User: The site is on a Bacillus protein, the sublancin immunity protein SunI-like PH domain-containing protein. A strand and a helix there mix greasy side chains with charged and polar ones. How can a nanobody cover the former while leaving the latter with water or hydrogen-bond partners?

Target sequence: MTVEIMDNEDFIILKWQLSHIEIPKNDILSIKQDDTYAGDPSATVRLGFPYASTDRLLIETRHDKYLVFTNESPKFLRILQTEVK

Starting nanobody: QVQLVESGGGLVQAGGSLRLSCAASGRTSRLLAIGWFRQAPGKEREIVGAIYAGGGNTYYADSVRGRVTISRDYAQNTVYLQMNSLKPEDTAVYYCAASTVFFPPSRLTEGTFDYWGQGTQVTVSS

The two are predicted to dock like this:
């Protein structure tokens, strides 16, 4: 019961429960960690639960601001930092 | 709080090489990028390149692409800028900078980095 992240050549793919979200890599504006338990209230899309997670990643894109609750922030950051070719 | 200290600057002949070091200390676990900037007299500070945490991906500005390499020594918490085929126009103060926020390479500017070293002078003679 965790947020899953994958990528392909052009997209970052986030899966959480019934949600399947594709974010064009070129739409990503910034990524940072959020130090609060409940996460930044300005996020327009929230994935995962605060309990049983150690990290909060805030992904700002051209269209939405995603807050991801995860135990796997190194993996998320590695995948999210991949440039679109 | 993060402290950055550059070293390795100096005088070098055109066509030569120089390696700059950036030693990072303090609360470095939150750093997501370390970049190199340079500023020639009377010019704006410009990015030279950056290295990202996680996978170690690098970015290089077009003006130096192919002539510089950024690398990291995790054990010494140090980032290096190797510069080859140096030209007089590479003469500048070189700065190490660090950020706790990931920005894609196309969005990297002076304003996207929060911590700065004091700078080290590189002078390339003809």
């Amino acid at each position: 019961m965790t947020v899953e992240i994958m990528d392909n050549e052009d997209f970052i793919i986030l899966k959480w429960q019934l949600s399947h979200i594709e974010i064009p890599k070129n739409d990503i504006l910034s990524i940072k960690q959020d130090d609060t338990y409940a996460g930044d209230p300005s996020a327009t899309v929230r994935l995962g639960f605060p309990y049983a997670s150690t990290d909060r990643l805030l992904i700002e894109t051209r269209h939405d601001k995603y807050l991801v609750f995860t135990n796997e922030s190194p993996k998320f950051l590695r995948i999210l930092q991949t440039e679109v070719k | 709080q993060v402290q950055l200290v550059e070293s390795g600057g100096g005088l070098v002949q055109a066509g030569g090489s120089l390696r700059l070091s950036c030693a990072a200390s303090g609360r470095t676990s939150r750093l997501l990028a370390i970049g190199w900037f340079r500023q020639a007299p009377g010019k704006e500070r410009e990015i030279v390149g950056a290295i990202y945490a996680g996978g170690g991906n690098t970015y290089y500005a077009d003006s130096v692409r192919g002539r510089v390499t950024i690398s990291r020594d995790y054990a010494q918490n140090t980032v290096y800028l190797q510069m080859n085929s140096l030209k007089p126009e590479d003469t500048a103060v070189y700065y190490c900078a660090a950020s706790t926020v990931f920005f894609p390479p196309s969005r990297l500017t002076e304003g996207t980095f929060d911590y700065w070293g004091q700078g080290t002078q590189v002078t390339v003679s003809s």

Advisor: All the structures and outcomes here are computed, and none is measured. Numbering runs sequentially along each chain, without an antibody scheme.

At the start, the binder's CDR3 loop follows the target's strand. Binder F102 pairs backbone to backbone with target I31 and rests against I31 and the helix residue Q81. Binder V101 meets target K32, F103 meets target S30, and P104 and R107 meet target L29. In CDR1, L32 touches target L77, while R30 engages target Q33 and D35.

User: The first trial makes two binder swaps, L32->I and P104->L. What happens?

Advisor: The pair is predicted to weaken binding greatly. L32 in CDR1 and P104 in CDR3 each lie against a target leucine beforehand, but the variant cannot be placed reliably. Both replacements are hydrophobic, so shape may matter, though neither can be blamed alone.

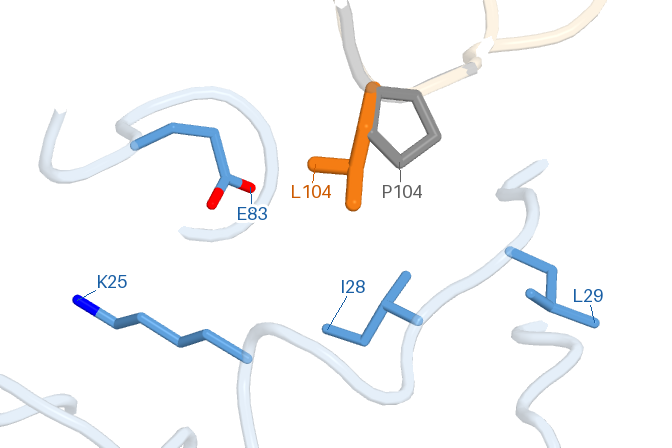
P104->L is shown with the old side chain gray, the new one orange, and target K25, I28, L29 and E83 blue. Dashes in these pictures mark polar contacts in a single prediction; the discussion ignores those that don't recur across predictions.

User: What about F102->L, in CDR3?

Advisor: Computed binding goes down sharply against the starting design. Phenylalanine spans target I31 and Q81, whereas the leucine variant has no dependable pose. A broad, flat ring plausibly fills the space between strand and helix better.

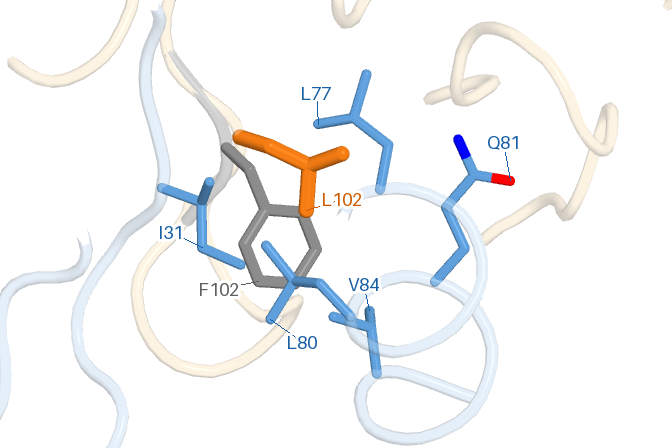
F102->L is shown with target I31, L77, L80, Q81 and V84.

User: And F103->V, next door?

Advisor: This swap is expected to enhance affinity, and it is carried forward. The old ring lies on target S30, while valine only grazes L29 and S30. Binder F102 gains contact with target L80, although binder R107 loses its hydrogen bond to the target's L29 backbone and nears the like charge of R62. The benefit may come from the loop settling differently around F102.

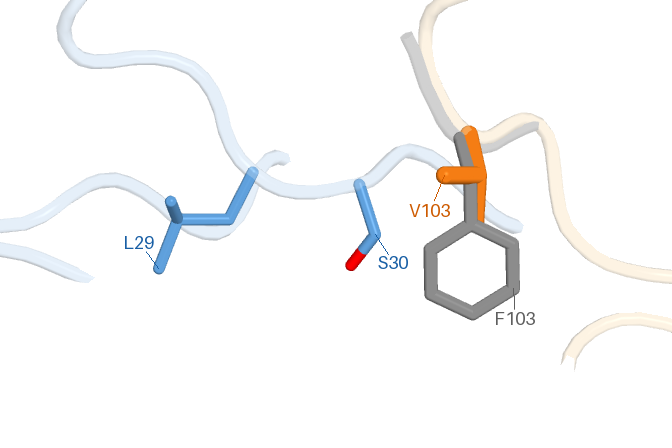
F103->V appears beside target L29 and S30.

User: How does Y52->H, in CDR2, fare?

Advisor: It is predicted to diminish binding severely compared with the best design so far. Tyrosine leans on target Q81, and with histidine no trustworthy arrangement emerges. The smaller, more polar ring may cover this part of the helix less well.

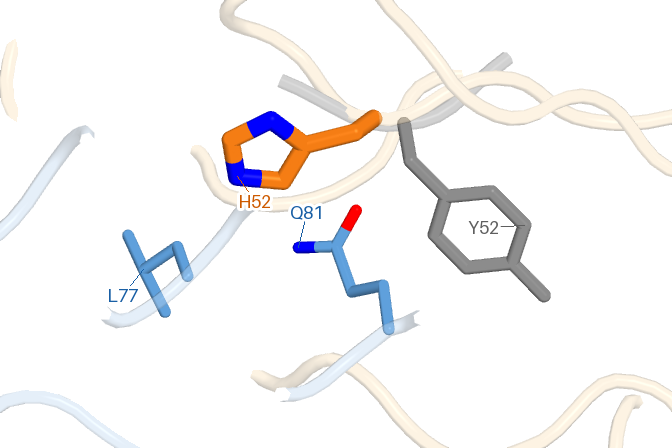
Y52->H is drawn with target L77 and Q81.

User: What comes of N57->S together with V101->T?

Advisor: Computed binding goes up, and both swaps join the best design so far. In CDR2, asparagine's hydrogen bond to target T82 gives way to a light touch of serine on Q81. In CDR3, threonine sits against target K32 as valine does, with a hydroxyl replacing a methyl. These contacts do not explain the gain or say which swap supplies it.

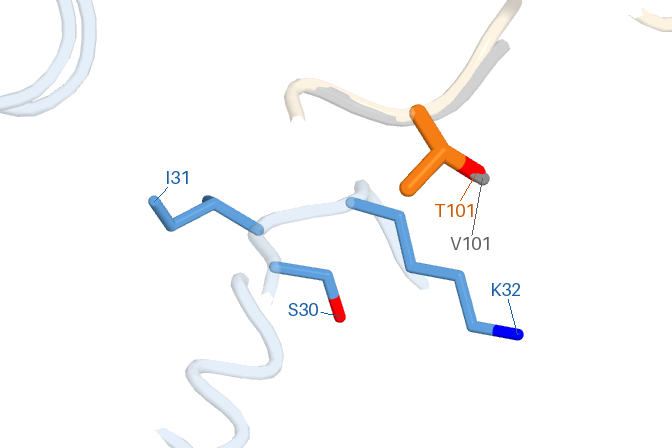
V101->T is shown alongside target S30, I31 and K32.

User: What does G54->Y do in CDR2?

Advisor: It is predicted to strengthen binding greatly, and it is kept. Glycine offers only a backbone hydrogen bond to target Q81. Tyrosine retains that and spreads over target P74, L77 and R78, while the backbone of binder A53 also gains a bond to Q81. The likely advantage is that the ring covers a helix surface made of proline, leucine and arginine's hydrocarbon stem.

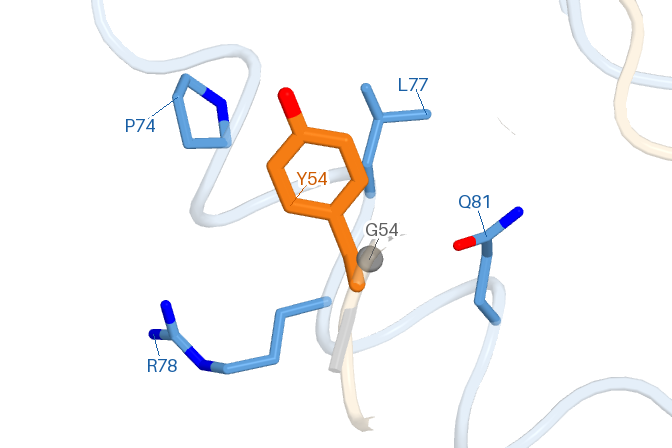
G54->Y appears with target P74, L77, R78 and Q81.

User: How about R30->N, in CDR1?

Advisor: Computed binding is essentially unchanged, so R30 stays. Arginine lies against target Q33, hydrogen-bonds to it and forms a salt bridge with D35, whereas asparagine hardly reaches either. Those polar contacts may only just repay the cost of shedding water.

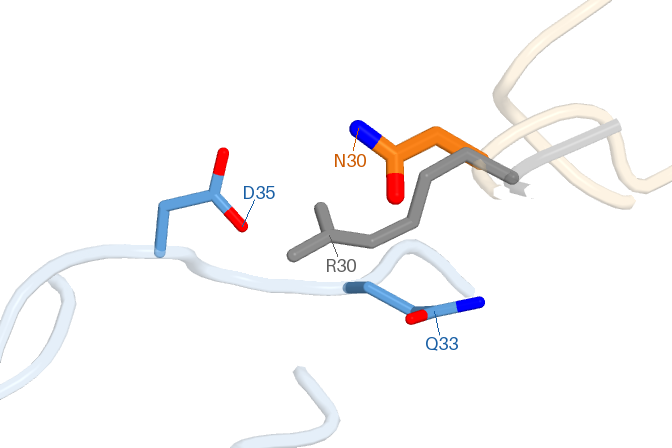
R30->N is drawn near target Q33 and D35.

User: What follows from Y54->I with P105->D?

Advisor: The combination is expected to reduce affinity substantially. Isoleucine keeps target L77 and R78 and the backbone bond to Q81, but misses P74. Binder L32, A53 and S57 lose hydrogen bonds to Q81. In CDR3, proline rests on target K85, which aspartate scarcely touches despite its opposite charge. Either swap could contribute.

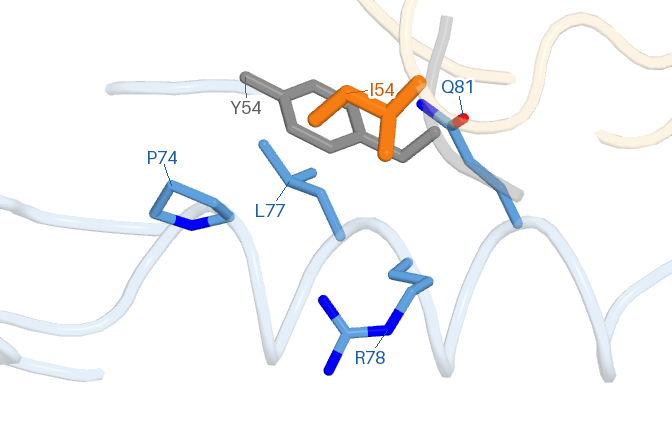
Y54->I is shown with target P74, L77, R78 and Q81.

User: And R107->K, in CDR3?

Advisor: Predicted affinity stays about level, and R107 remains. Either side chain lies against target L29 and puts a positive charge near target R62. A long hydrocarbon stem seems to serve in both cases, and the effect of removing the charge goes untested.

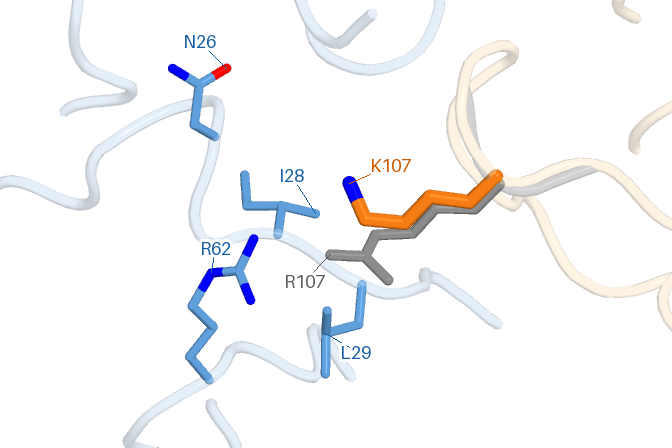
R107->K appears with target N26, I28, L29 and R62.

User: What does the trial of P104->V show?

Advisor: Computed binding goes down steeply. In the best design so far, this proline sits against target V84 and K85. Valine keeps K85 but trades V84 for L29, with which it pairs backbones, and binder S106 loses its hydrogen bonds to the K85 backbone. Proline's rigid ring probably holds CDR3 in the shape those bonds require.

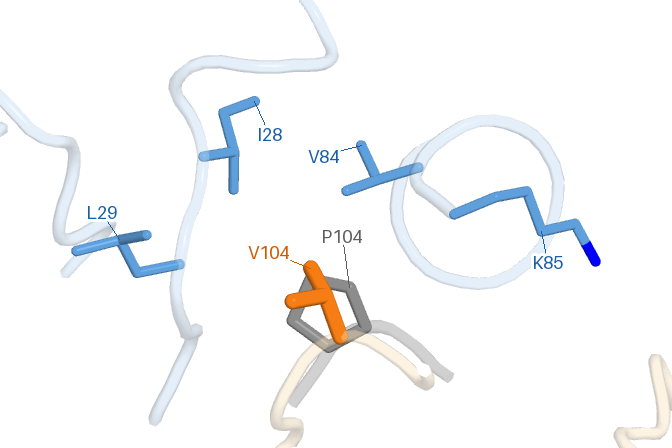
P104->V is drawn with target I28, L29, V84 and K85.

User: Suppose T101->Q comes with P104->Y?

Advisor: Together they are predicted to weaken binding. Glutamine keeps threonine's contact with target K32 and adds packing and a hydrogen bond at target S30. Tyrosine lies on target K25 and I28 instead of V84 and K85. Farther off, binder Y54 leaves target P74 and L77 for Q81, suggesting that the new contacts come at the price of shifting CDR2.

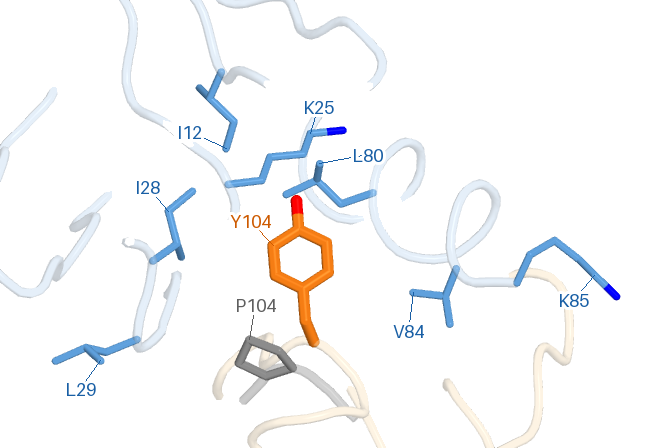
P104->Y is shown among target residues including K25, I28, V84 and K85.

User: What about L32->K and G55->A?

Advisor: This pair is expected to reduce affinity greatly. Binder L32 touches target L77 and bonds through its backbone to Q81, while G55 in CDR2 just brushes target R78 and T82. The variant has no reliable pose. A charge beside a greasy patch could be costly, as could losing glycine's flexibility, and the trial cannot separate them.

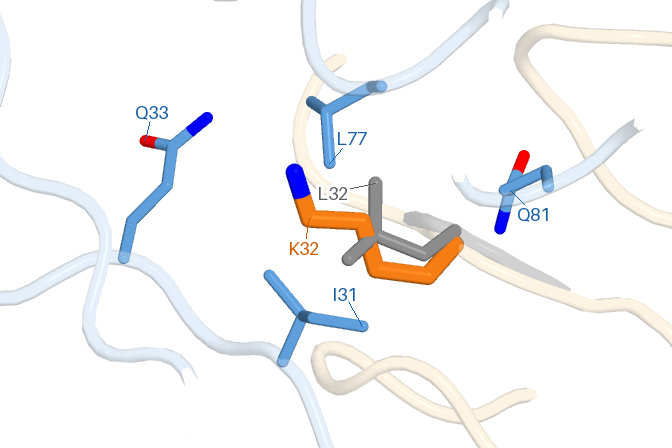
L32->K is shown with target I31, Q33, L77 and Q81, with the variant laid onto the earlier design's pose.

User: How do R30->S and V103->Y fare together?

Advisor: Computed binding holds roughly steady, and neither is adopted. Serine gives up arginine's contacts with target Q33 and D35 and finds no lasting replacement. Tyrosine settles on target S30, which valine only skims, and binder Y54 gains packing against target Q81. The swaps might offset each other, but a ring at binder position 103 appears tolerable here.

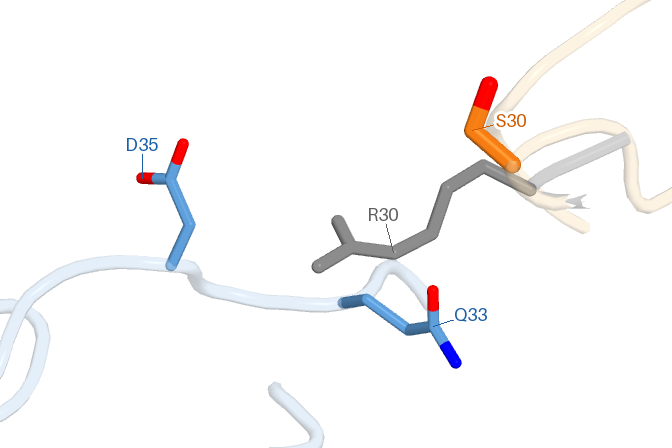
R30->S appears near target Q33 and D35.

User: And Y54->I paired with S106->N?

Advisor: They are predicted to diminish binding markedly. Isoleucine holds target P74 and the backbone bond to Q81 but loses L77 and R78. In CDR3, serine's bonds to the target's K85 backbone give way to asparagine's faint contact with N26 and V84. Binder S57 gains contacts with target Q81, but CDR1 loses some with Q33 and L77. The damage cannot be assigned to one swap.

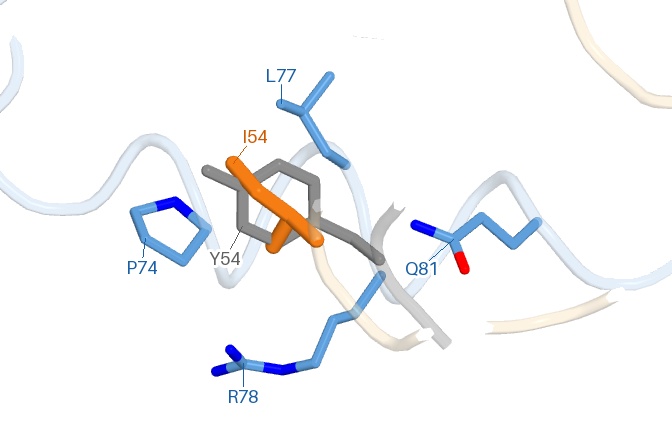
Y54->I is drawn beside target P74, L77, R78 and Q81.

User: What is the effect of F102->Y?

Advisor: Computed binding goes down a long way. Tyrosine preserves the backbone pairing with target I31 and the packing on I31 and Q81, but loses L80 and V84. Binder L32, Y52 and A53 also lose contacts with Q81. The added hydroxyl presumably suits this hydrophobic space poorly and displaces the ring.

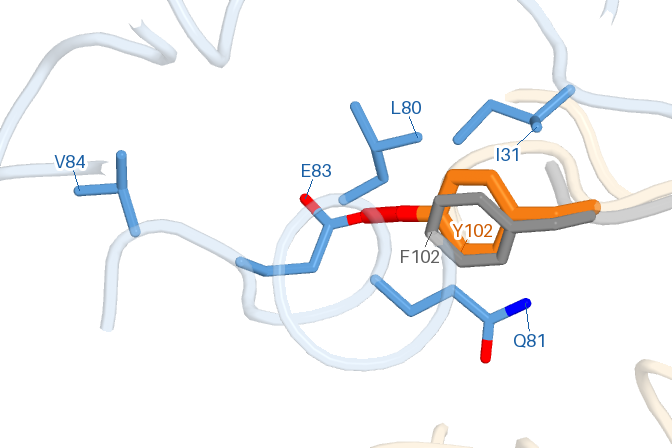
F102->Y is shown with target I31, L80, Q81, E83 and V84.

User: What happens with P104->Q?

Advisor: The swap is predicted to weaken binding considerably. Glutamine gives up proline's seat on target V84 and K85 for glancing contact with K25, I28 and L29. Binder S106 again loses its bonds to K85, which supports the idea that proline shapes the loop.

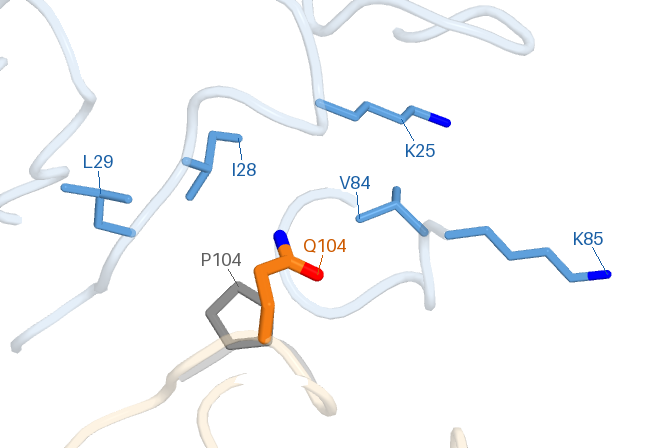
P104->Q appears with target K25, I28, L29, V84 and K85.

User: What does Y54->I do by itself?

Advisor: It is expected to reduce affinity sharply. Isoleucine rests only on target Q81, without tyrosine's backbone bond there or its coverage of P74, L77 and R78. CDR1 contacts rearrange, and binder Y52 comes off Q81. This swap alone therefore suffices for a large predicted loss, perhaps because a short, branched chain cannot span the patch as a ring does.

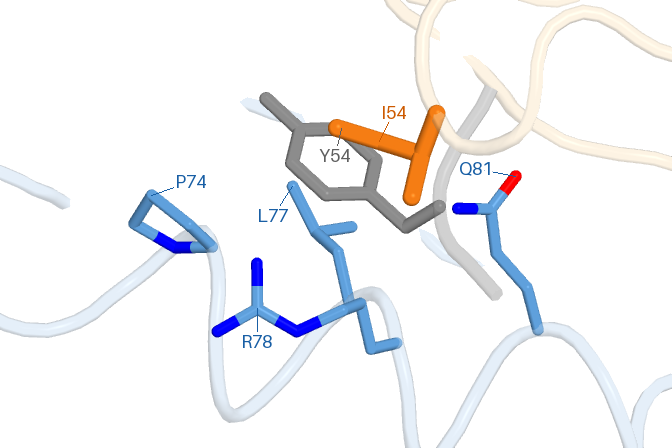
Y54->I appears alongside target P74, L77, R78 and Q81.

User: How about F102->L with P105->Q?

Advisor: Computed binding goes down heavily. Leucine keeps the backbone pairing with target I31 and touches I31, Q81 and V84, but misses L80. Glutamine replaces proline's packing on target K85 with only slight contact, and binder L32, S57 and S106 lose hydrogen bonds. This fits the earlier result for leucine alone, leaving glutamine's share unknown.

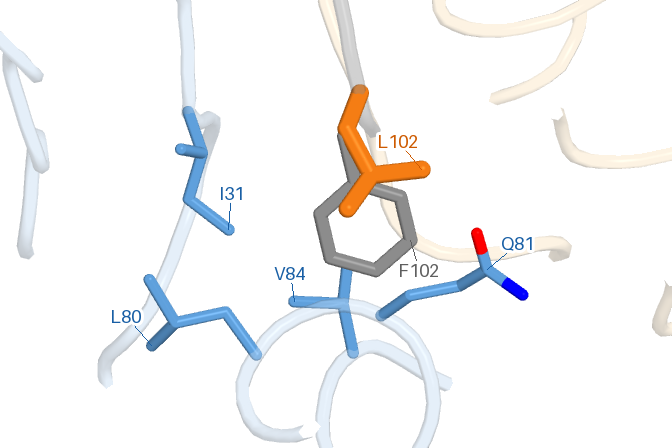
F102->L is drawn with target I31, L80, Q81 and V84.

User: And T101->V with P104->R?

Advisor: These swaps are predicted to diminish binding greatly. Valine meets target K32 just as threonine does. Arginine makes hydrogen bonds to the target backbone at K25, I28 and L29 and lies along N26, I28, L29 and V84. Yet proline's contact with K85 disappears, as do binder S106's bonds to it. The new contacts apparently cannot make up for an altered loop.

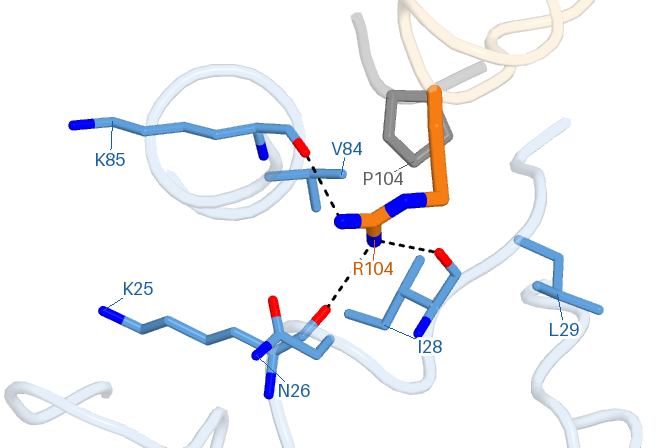
P104->R is shown with target K25, N26, I28, L29, V84 and K85.

User: Which design is best overall?

Advisor: The one carrying F103->V, N57->S, V101->T and G54->Y. Together these swaps are predicted to boost binding greatly over the start, and the interface is modelled with confidence.

Final sequence: QVQLVESGGGLVQAGGSLRLSCAASGRTSRLLAIGWFRQAPGKEREIVGAIYAYGGSTYYADSVRGRVTISRDYAQNTVYLQMNSLKPEDTAVYYCAASTTFVPPSRLTEGTFDYWGQGTQVTVSS

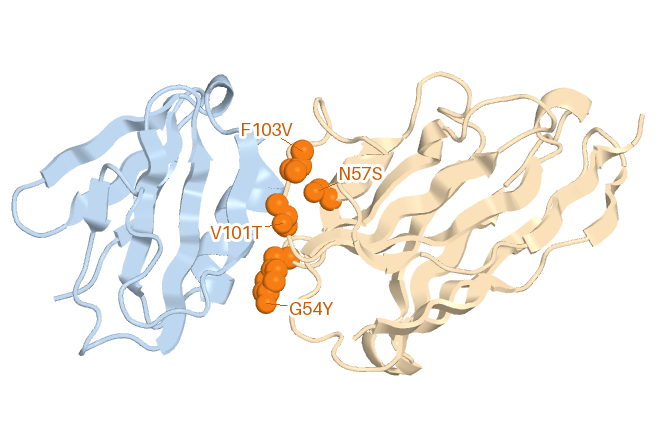
The whole final complex has the target in pale blue and the binder in pale orange, with side chains that differ from the start as orange spheres.

User: What does this target want from a binder?

Advisor: The predictions favor aromatic rings at the core of the interface: binder F102 against target I31, L80, Q81 and V84, Y54 across target P74, L77 and R78, and Y52 on target Q81. Hydrogen bonds surround them, from binder F102's backbone to target I31 and from CDR1 and CDR2 to Q81. Proline is favored at binder position 104, probably because it positions S106 against the target's K85 backbone.

They also favor binder V103, and S57 with T101 as a pair. Keeping binder L32, G55, P105 and S106 is prudent, although each is changed only alongside another swap. Binder position 30 tolerates losing its salt bridge, and 107 accepts lysine. The predictions argue against shrinking the core rings, adding a hydroxyl to F102, or replacing P104, even with a side chain that makes new contacts of its own.